User: An aromatic tyrosine sits beside an arginine in a loop of this target, tRNA pseudouridine synthase A from Synergistales. How do substitutions affect a nanobody designed for that site?

Target: MARYAMQVSYKGKDFSGWQKQPNSRTVQGVLESALELLAGHPVTVYGAGRTDKGVHALGQVASFDLNRHWAPEKLLLAVNAHLPKDVRVMRMRYVDNSFHARYSALWREYVYFIWTGRVCFPHFSDYVWHRKQKWDISKARRACKLFWGTKDYRAFCRKSECPPSAFRTIHKAEVFSRGDLVWFRVRGDSFLTNMVRIMVGTLDYICTGKKDIDYLEELLQGKAERPDAGPTAPADGLFFWRVGYPWSLW

Starting nanobody: QVQLQESGGGLVQAGGSLRLSCAASGSISSFFRVDWDRQAPGKQRELVATILFAGITAYADSVKGRFTISRDNAKNTVYLQMNSLKPEDTAVYYCNARKLRGPDDYDYYWGQGTQVTVSS

Structure prediction before any mutation:
Amino acid sequence: MARYAMQVSYKGKDFSGWQKQPNSRTVQGVLESALELLAGHPVTVYGAGRTDKGVHALGQVASFDLNRHWAPEKLLLAVNAHLPKDVRVMRMRYVDNSFHARYSALWREYVYFIWTGRVCFPHFSDYVWHRKQKWDISKARRACKLFWGTKDYRAFCRKSECPPSAFRTIHKAEVFSRGDLVWFRVRGDSFLTNMVRIMVGTLDYICTGKKDIDYLEELLQGKAERPDAGPTAPADGLFFWRVGYPWSLW
Amino acid sequence: QVQLQESGGGLVQAGGSLRLSCAASGSISSFFRVDWDRQAPGKQRELVATILFAGITAYADSVKGRFTISRDNAKNTVYLQMNSLKPEDTAVYYCNARKLRGPDDYDYYWGQGTQVTVSS
Repeated sequence: MARYAMQVSYKGKDFSGWQKQPNSRTVQGVLESALELLAGHPVTVYGAGRTDKGVHALGQVASFDLNRHWAPEKLLLAVNAHLPKDVRVMRMRYVDNSFHARYSALWREYVYFIWTGRVCFPHFSDYVWHRKQKWDISKARRACKLFWGTKDYRAFCRKSECPPSAFRTIHKAEVFSRGDLVWFRVRGDSFLTNMVRIMVGTLDYICTGKKDIDYLEELLQGKAERPDAGPTAPADGLFFWRVGYPWSLW
Repeated sequence: QVQLQESGGGLVQAGGSLRLSCAASGSISSFFRVDWDRQAPGKQRELVATILFAGITAYADSVKGRFTISRDNAKNTVYLQMNSLKPEDTAVYYCNARKLRGPDDYDYYWGQGTQVTVSS
């Protein structure tokens, strides 16, 4: 029995998310199928975080067990030979049997890309939210600081999937811009369903003048519900960027 | 429904030690992660120490070598031993935990905090 960690990159457009489901194309499903073919036994793949339908990843981390040892470099090449072009294993290594990709993780980081120009390049259109209205970046930066810390994020969770406790800790939330490109970077210990996309949709209301910053303060006081927050921004702009562990994994 | 209660804070001279306790009202054996965080006035809340399932620990660089997180499942308590305390360690210290509810599900719990004040 050998345990592995792998870094997984994927284009989310043609997937029904990470989590395996009956009769749906999922990232977990294609990874498990490729590994089963190579291993000759069923393989369960544990991801550091689930991603919604259409959400991309650069730095998803997953762990799994094989009944025998494979050299990590050979396993990486073999798995990739059996994967569709929209999923790639970027790194592979042995890990200790105490490692778990989800439960050993200290934090997850997402980046969300917004294109604010009148016209969006076709090369970007699958990877951004095209907003034809400029963001007030100074206001965006001030609003983002309200997300920092441990707060009740119930208003930022898909209602049907909100757990009994919606408290989450955000370590960083920042907005950057260069020309017509705006991006939102958020790091937290874990995230609720749709949370980052609702955060971006809520920021869009604030940064385009539909709501003020006080609106965001009220959403974060624990009495707000999902309909009070902004829209769920499109999955196209969202990337699962990186995962942090107690030690350097790569 | 688990409740977390922090204790052990107080006033201490620089170079001194304190031991914080996070007592749970129920079993902690299903907690896969317990954190100690802190927040000084006017500063952002920061992670200080983590204990994960299987006993894996992690620390902020500012406390590494001085602080030790541990758990006692028999007493349903997580501890933060703080040695060689500095005035910069002055903050409210919070305990928070994630308890497994099922294979892919968990609950998040947090306490009210305990004040630590380190005088020079």

Reply: Every structure and effect here is computed by a model that rates the interface, not measured. Numbering is sequential along each chain, with no antibody scheme. Substitutions are always in the nanobody, and each mutant is compared with the parent sequence, the best design so far.

User: In CDR3, Asp104 forms a salt bridge with target Arg102, Tyr106 hydrogen-bonds to target Ser190, and Tyr108 lies against target Thr150 and Phe167. What about serine, isoleucine and lysine in their respective places?

Reply: Predicted binding is much weaker, and the model cannot place the mutant reliably. Losing a charge pair and both rings may be too much, but the effects cannot be separated.

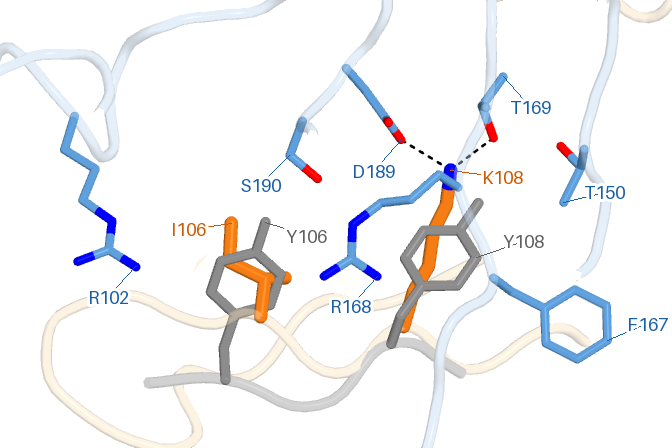
Lysine in place of Tyr108 and isoleucine in place of Tyr106 near target Phe167 and Ser190, with old side chains gray, new ones orange and target residues blue. Throughout, dashed lines are the polar contacts of just the one model drawn; the text goes by what most predictions agree on, which may be fewer bonds.

User: Arg33 in CDR1 hydrogen-bonds to the backbone of target Ala105 and Leu106. What does methionine in its place do?

Reply: It is predicted to destabilize the complex greatly, leaving no dependable binding geometry. Methionine is long too, but lacks arginine's charge and hydrogen-bond donors.

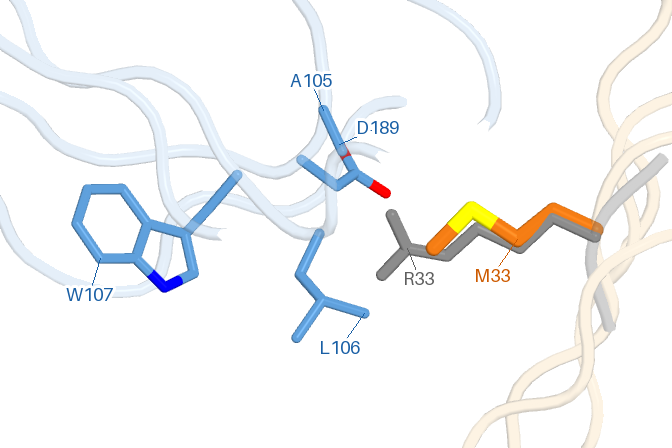
Methionine in place of Arg33, overlaid on the parent's pose, near target Ala105 and Leu106.

User: Leu52 in CDR2 rests against target Ser104 and Pro246, while Asp107 grazes target Pro164. Suppose tryptophan takes the place of Leu52 and phenylalanine that of Asp107?

Reply: The modelled interface deteriorates sharply, and the nanobody's position becomes uncertain. Tryptophan may be too bulky here, though either substitution could be responsible.

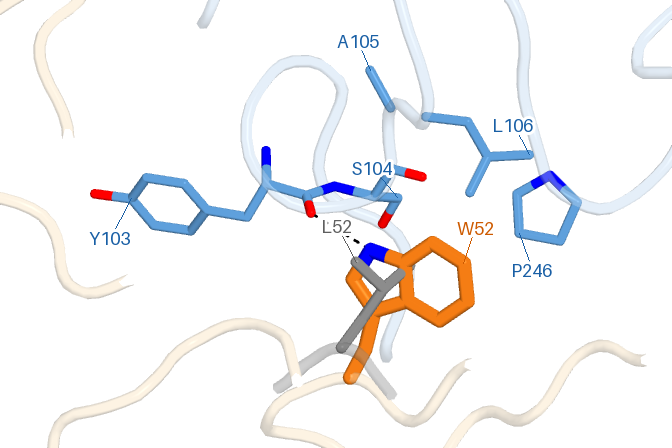
Tryptophan in place of Leu52 near target Ser104 and Pro246.

User: And asparagine in place of Arg33, the residue bonded to the target backbone?

Reply: This mutant is expected to be a far weaker binder, with no trustworthy pose. Asparagine can donate hydrogen bonds but is short and neutral. Taken with methionine, this suggests the position needs reach together with a charged, hydrogen-bonding tip.

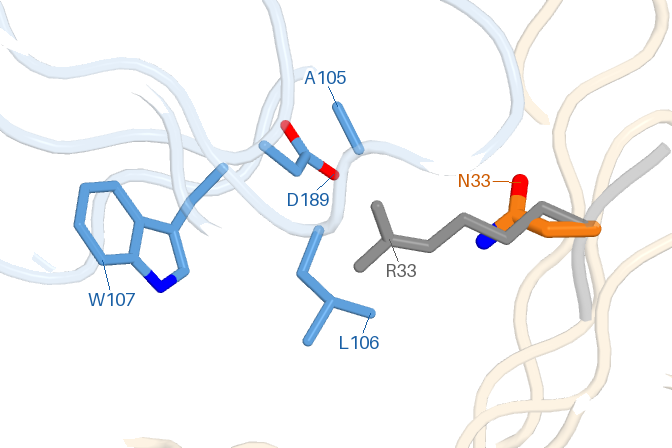
Asparagine in place of Arg33, overlaid on the parent's pose, near target Ala105 and Leu106.

User: Ala54 in CDR2 only brushes target Ser98. What about lysine in its place?

Reply: Predicted binding is stronger, and this becomes the parent sequence. The longer side chain lies against target Ser98, which may outweigh the like charge of target Arg3 nearby. Some packing on target Leu106 and Asp189 is lost elsewhere, so the contacts explain the gain only partly.

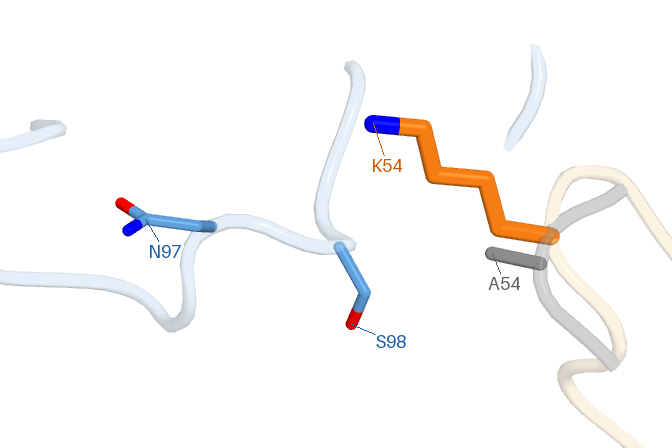
Lysine in place of Ala54 beside target Asn97 and Ser98.

User: In this parent, Phe53 touches target His100 and Tyr103, Tyr106 touches target Arg168 and Ser190, and Tyr108 touches target Thr150 and Phe167. What about tyrosine in place of Phe53, aspartate in place of Tyr106 and histidine in place of Tyr108?

Reply: The modelled interface improves, and all three carry forward. Tyr53 keeps the ring contacts and adds target Ser98. Asp106 forms a salt bridge with target Arg102, while His108 leans on target Arg168 and hydrogen-bonds to target Ser190. An acid plausibly suits this arginine-rich patch, though no single substitution can take the credit.

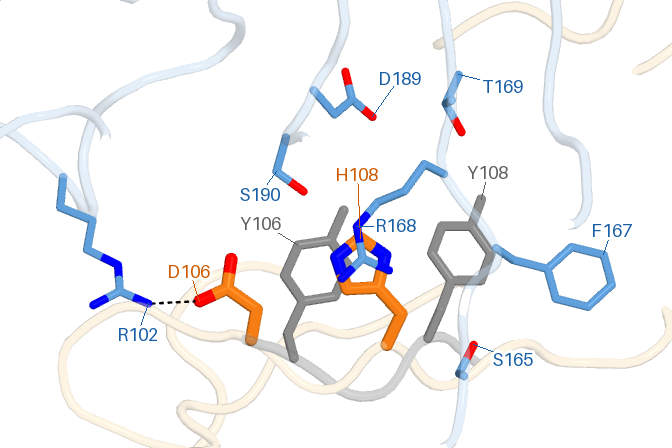
Histidine in place of Tyr108 and aspartate in place of Tyr106 near target Arg102, Arg168 and Ser190.

User: Tyr53 sits against target Ser98, His100 and Tyr103, and Arg98 in CDR3 pairs with target Asp189. What happens with glutamate in place of Tyr53 and glycine in place of Arg98?

Reply: The mutant is predicted to bind far more weakly. Neither new residue holds a steady contact, and Leu52 loses target Leu106 and Pro246. Removing the ring, the salt bridge or both probably loosens the interface.

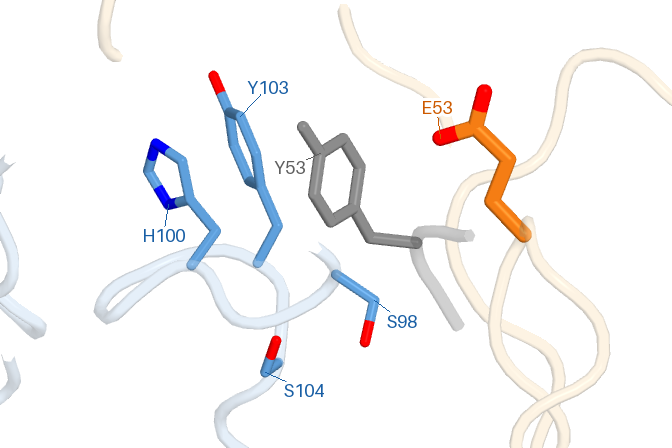
Glutamate in place of Tyr53 near target Ser98, His100 and Tyr103.

User: Asp106 pairs with target Arg102, and His108 contacts target Arg168 and Ser190. How about tyrosine in place of Asp106 and glutamine in place of His108?

Reply: Predicted binding is weaker. Tyr106 hydrogen-bonds to target Ser190, and the backbone of Gln108 to target Ser165. These bonds apparently do not replace the salt bridge and histidine contacts together.

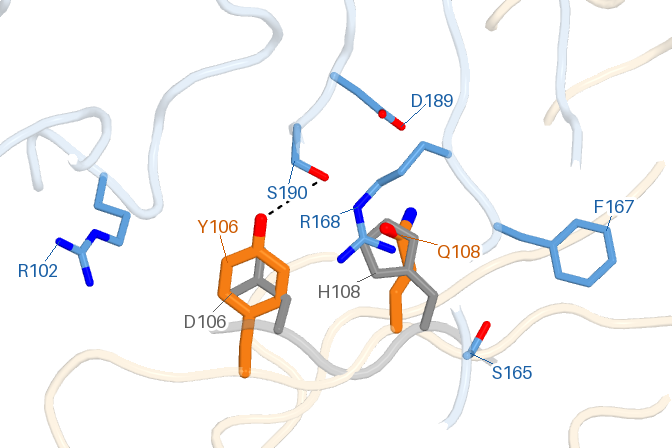
Glutamine in place of His108 and tyrosine in place of Asp106 near target Arg102, Ser165 and Ser190.

User: Arg101 touches target Pro163, Asp104 contacts target Gln19, Arg50 and Arg102, and Asp106 has its salt bridge. What about serine, histidine and glycine in their respective places?

Reply: Predicted binding is about the same, so the parent sequence stays. Ser101 and Gly106 scarcely reach target Arg102, but His104 hydrogen-bonds to target Arg50, and the backbone of nanobody Gly102 gains a bond to target Arg102. These may compensate, so the salt bridge looks replaceable.

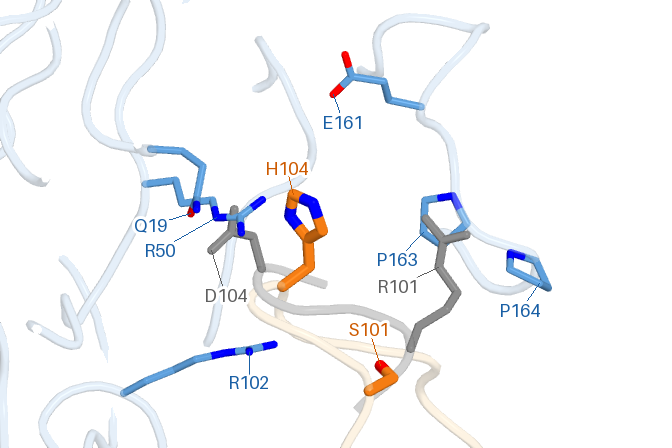
Histidine in place of Asp104 and serine in place of Arg101 near target Arg50, Arg102 and Pro163.

User: Take serine in place of Tyr53, glycine in place of Pro103 and histidine in place of Asp104. The ring meets target His100 and Tyr103, and the other two bond to target Arg102 through their backbones.

Reply: This is predicted to destabilize the complex. Ser53 has no lasting contact, and both backbone bonds disappear, although His104 touches target Arg50. The missing ring or a more flexible loop could account for it.

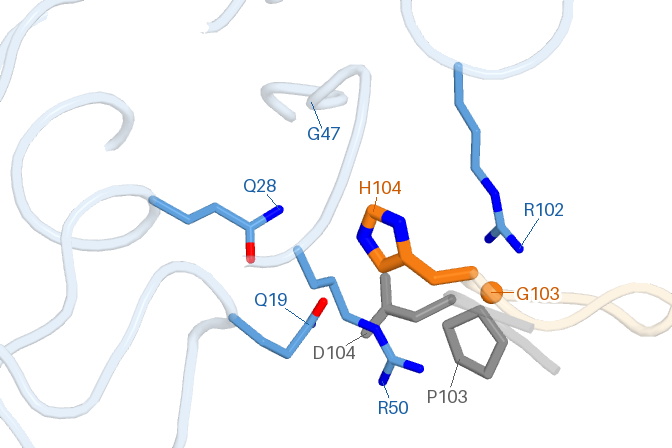
Histidine in place of Asp104 and glycine in place of Pro103 near target Gln19, Arg50 and Arg102.

User: Ile56 in CDR2 nestles against target Pro246 and Trp247. What does asparagine in its place do?

Reply: The mutant is expected to be a weaker binder. Asn56 keeps target Trp247 but loses Pro246, and a polar amide probably suits this hydrophobic patch less well.

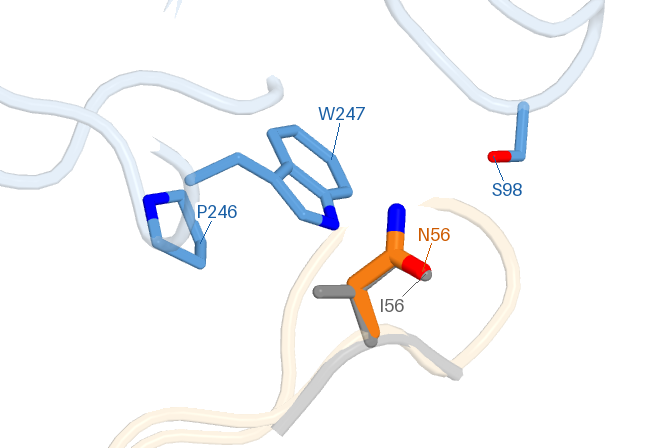
Asparagine in place of Ile56 beside target Pro246 and Trp247.

User: What about serine in place of Pro103, whose backbone bonds to target Arg102?

Reply: The modelled interface is essentially unchanged, and proline stays. Ser103 keeps that bond and adds a backbone bond to target Arg50, suggesting that the main chain matters more here than the proline ring.

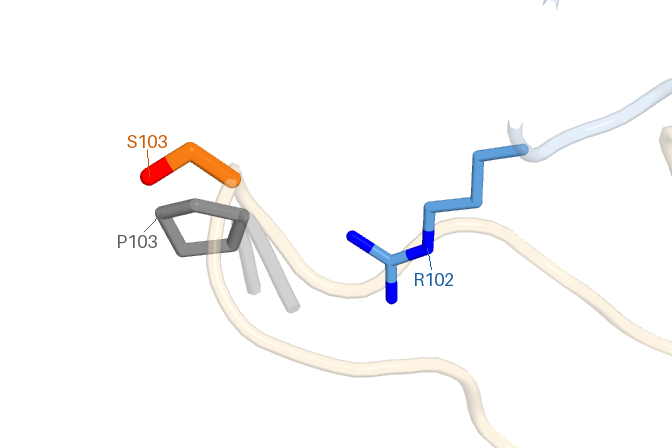
Serine in place of Pro103 beside target Arg102.

User: Gly102 skims target Arg102, and the backbone of Asp105 bonds to it. What if tyrosine takes the place of each?

Reply: Predicted binding holds level, and neither is kept. Tyr102 finds no steady partner, while Tyr105 touches target Pro163 and hydrogen-bonds to the backbone of target Glu161. The new contacts may simply offset the lost bond.

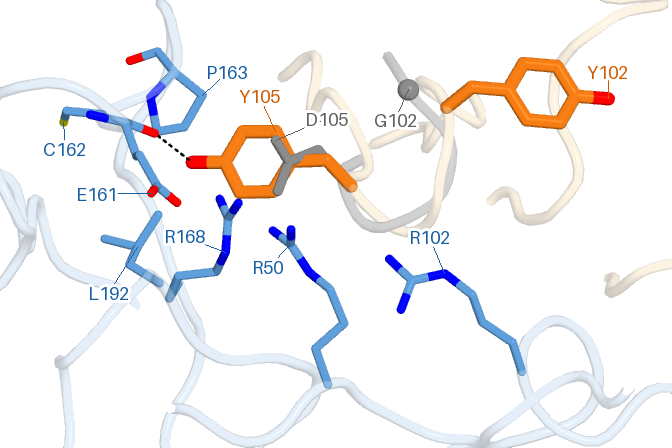
Tyrosines in place of Asp105 and Gly102 near target Arg102, Glu161 and Pro163.

User: At those same positions beside target Arg102, what about arginine in place of Gly102 and glutamate in place of Asp105?

Reply: There is no appreciable change in predicted binding, so the parent sequence stands. Both residues make only glancing contact with the target, which may explain why these positions tolerate such different side chains.

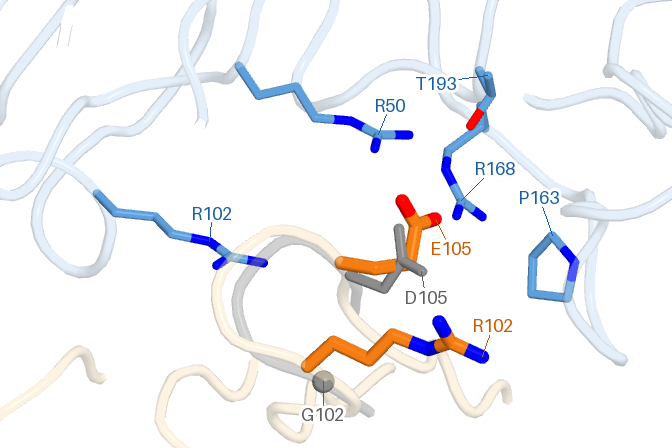
Glutamate in place of Asp105 and arginine in place of Gly102 near target Arg50, Arg102 and Thr193.

User: Ala58 in CDR2 touches target Leu106, and Asp104 contacts target Gln19, Arg50 and Arg102. How about valine in place of Ala58 and serine in place of Asp104?

Reply: This mutant is predicted to bind more tightly and becomes the parent sequence. Val58 reaches both target Leu106 and Pro246, Ser104 stays against target Arg50, and Pro103 now meets target Gln19. Fuller hydrophobic packing is a plausible reason, but neither substitution is tested alone.

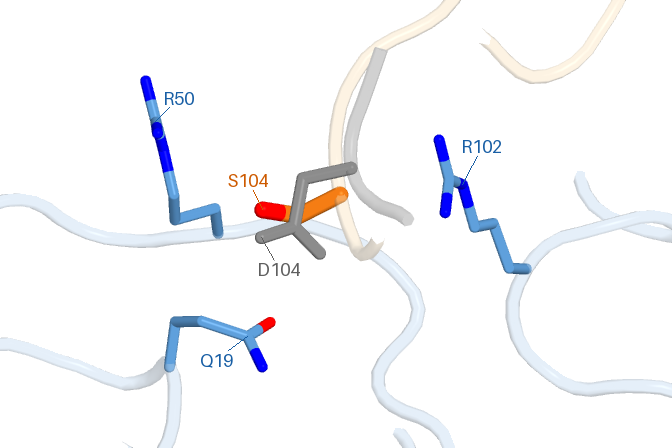
Serine in place of Asp104 near target Gln19, Arg50 and Arg102.

User: Leu100 in CDR3 lies against target Tyr103. What about alanine in its place?

Reply: It is predicted to stabilize the complex and is kept. Ala100 still touches target Tyr103, and the backbone of Asp106 gains a bond to target Arg168, though Val58 loses target Leu106. A smaller side chain may let the loop settle better.

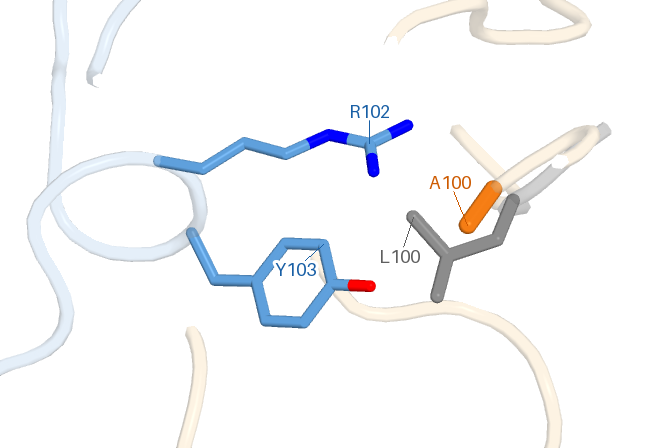
Alanine in place of Leu100 beside target Arg102 and Tyr103.

User: Which design is best overall?

Reply: That last mutant, with Tyr53, Lys54, Val58, Ala100, Ser104, Asp106 and His108. Its predicted binding is much stronger than the starting nanobody's, and the interface is modelled with confidence.

Final nanobody: QVQLQESGGGLVQAGGSLRLSCAASGSISSFFRVDWDRQAPGKQRELVATILYKGITVYADSVKGRFTISRDNAKNTVYLQMNSLKPEDTAVYYCNARKARGPSDDDHYWGQGTQVTVSS

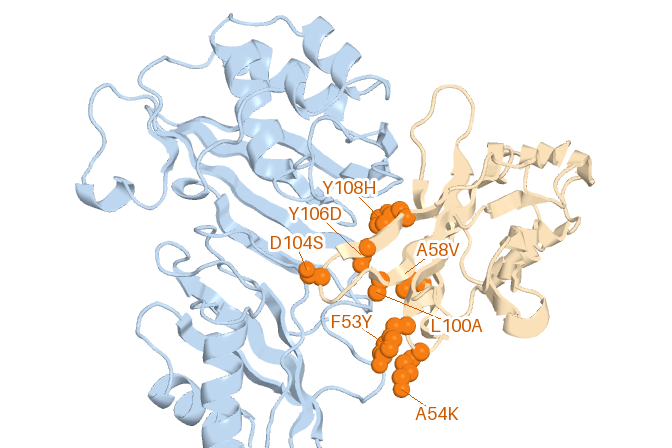
The final complex, with the target pale blue, the nanobody pale orange and side chains that differ from the start as orange spheres.

User: What does this target want from a binder?

Reply: The predictions most clearly favor arginine at nanobody position 33, bonding to the backbone of target Ala105 and Leu106 and pairing with target Asp189, as nanobody Arg98 also does. Around target Tyr103, they favor nanobody Phe32, an aromatic ring at 53 and a small residue at 100, with lysine at 54 reaching target Ser98. The target's Leu106, Pro246 and Trp247 patch suits medium-sized hydrophobic side chains at 52, 56 and 58.

In CDR3, the predictions favor backbone hydrogen bonds to target Arg102, with Asp106 and His108 as a useful pair and latitude in the side chains from 101 to 105. They argue against replacing Arg33 or putting a polar residue at 56. With less certainty, since those substitutions come in groups, they also disfavor a bulky ring at 52 and the loss of Arg98 or the ring at 53.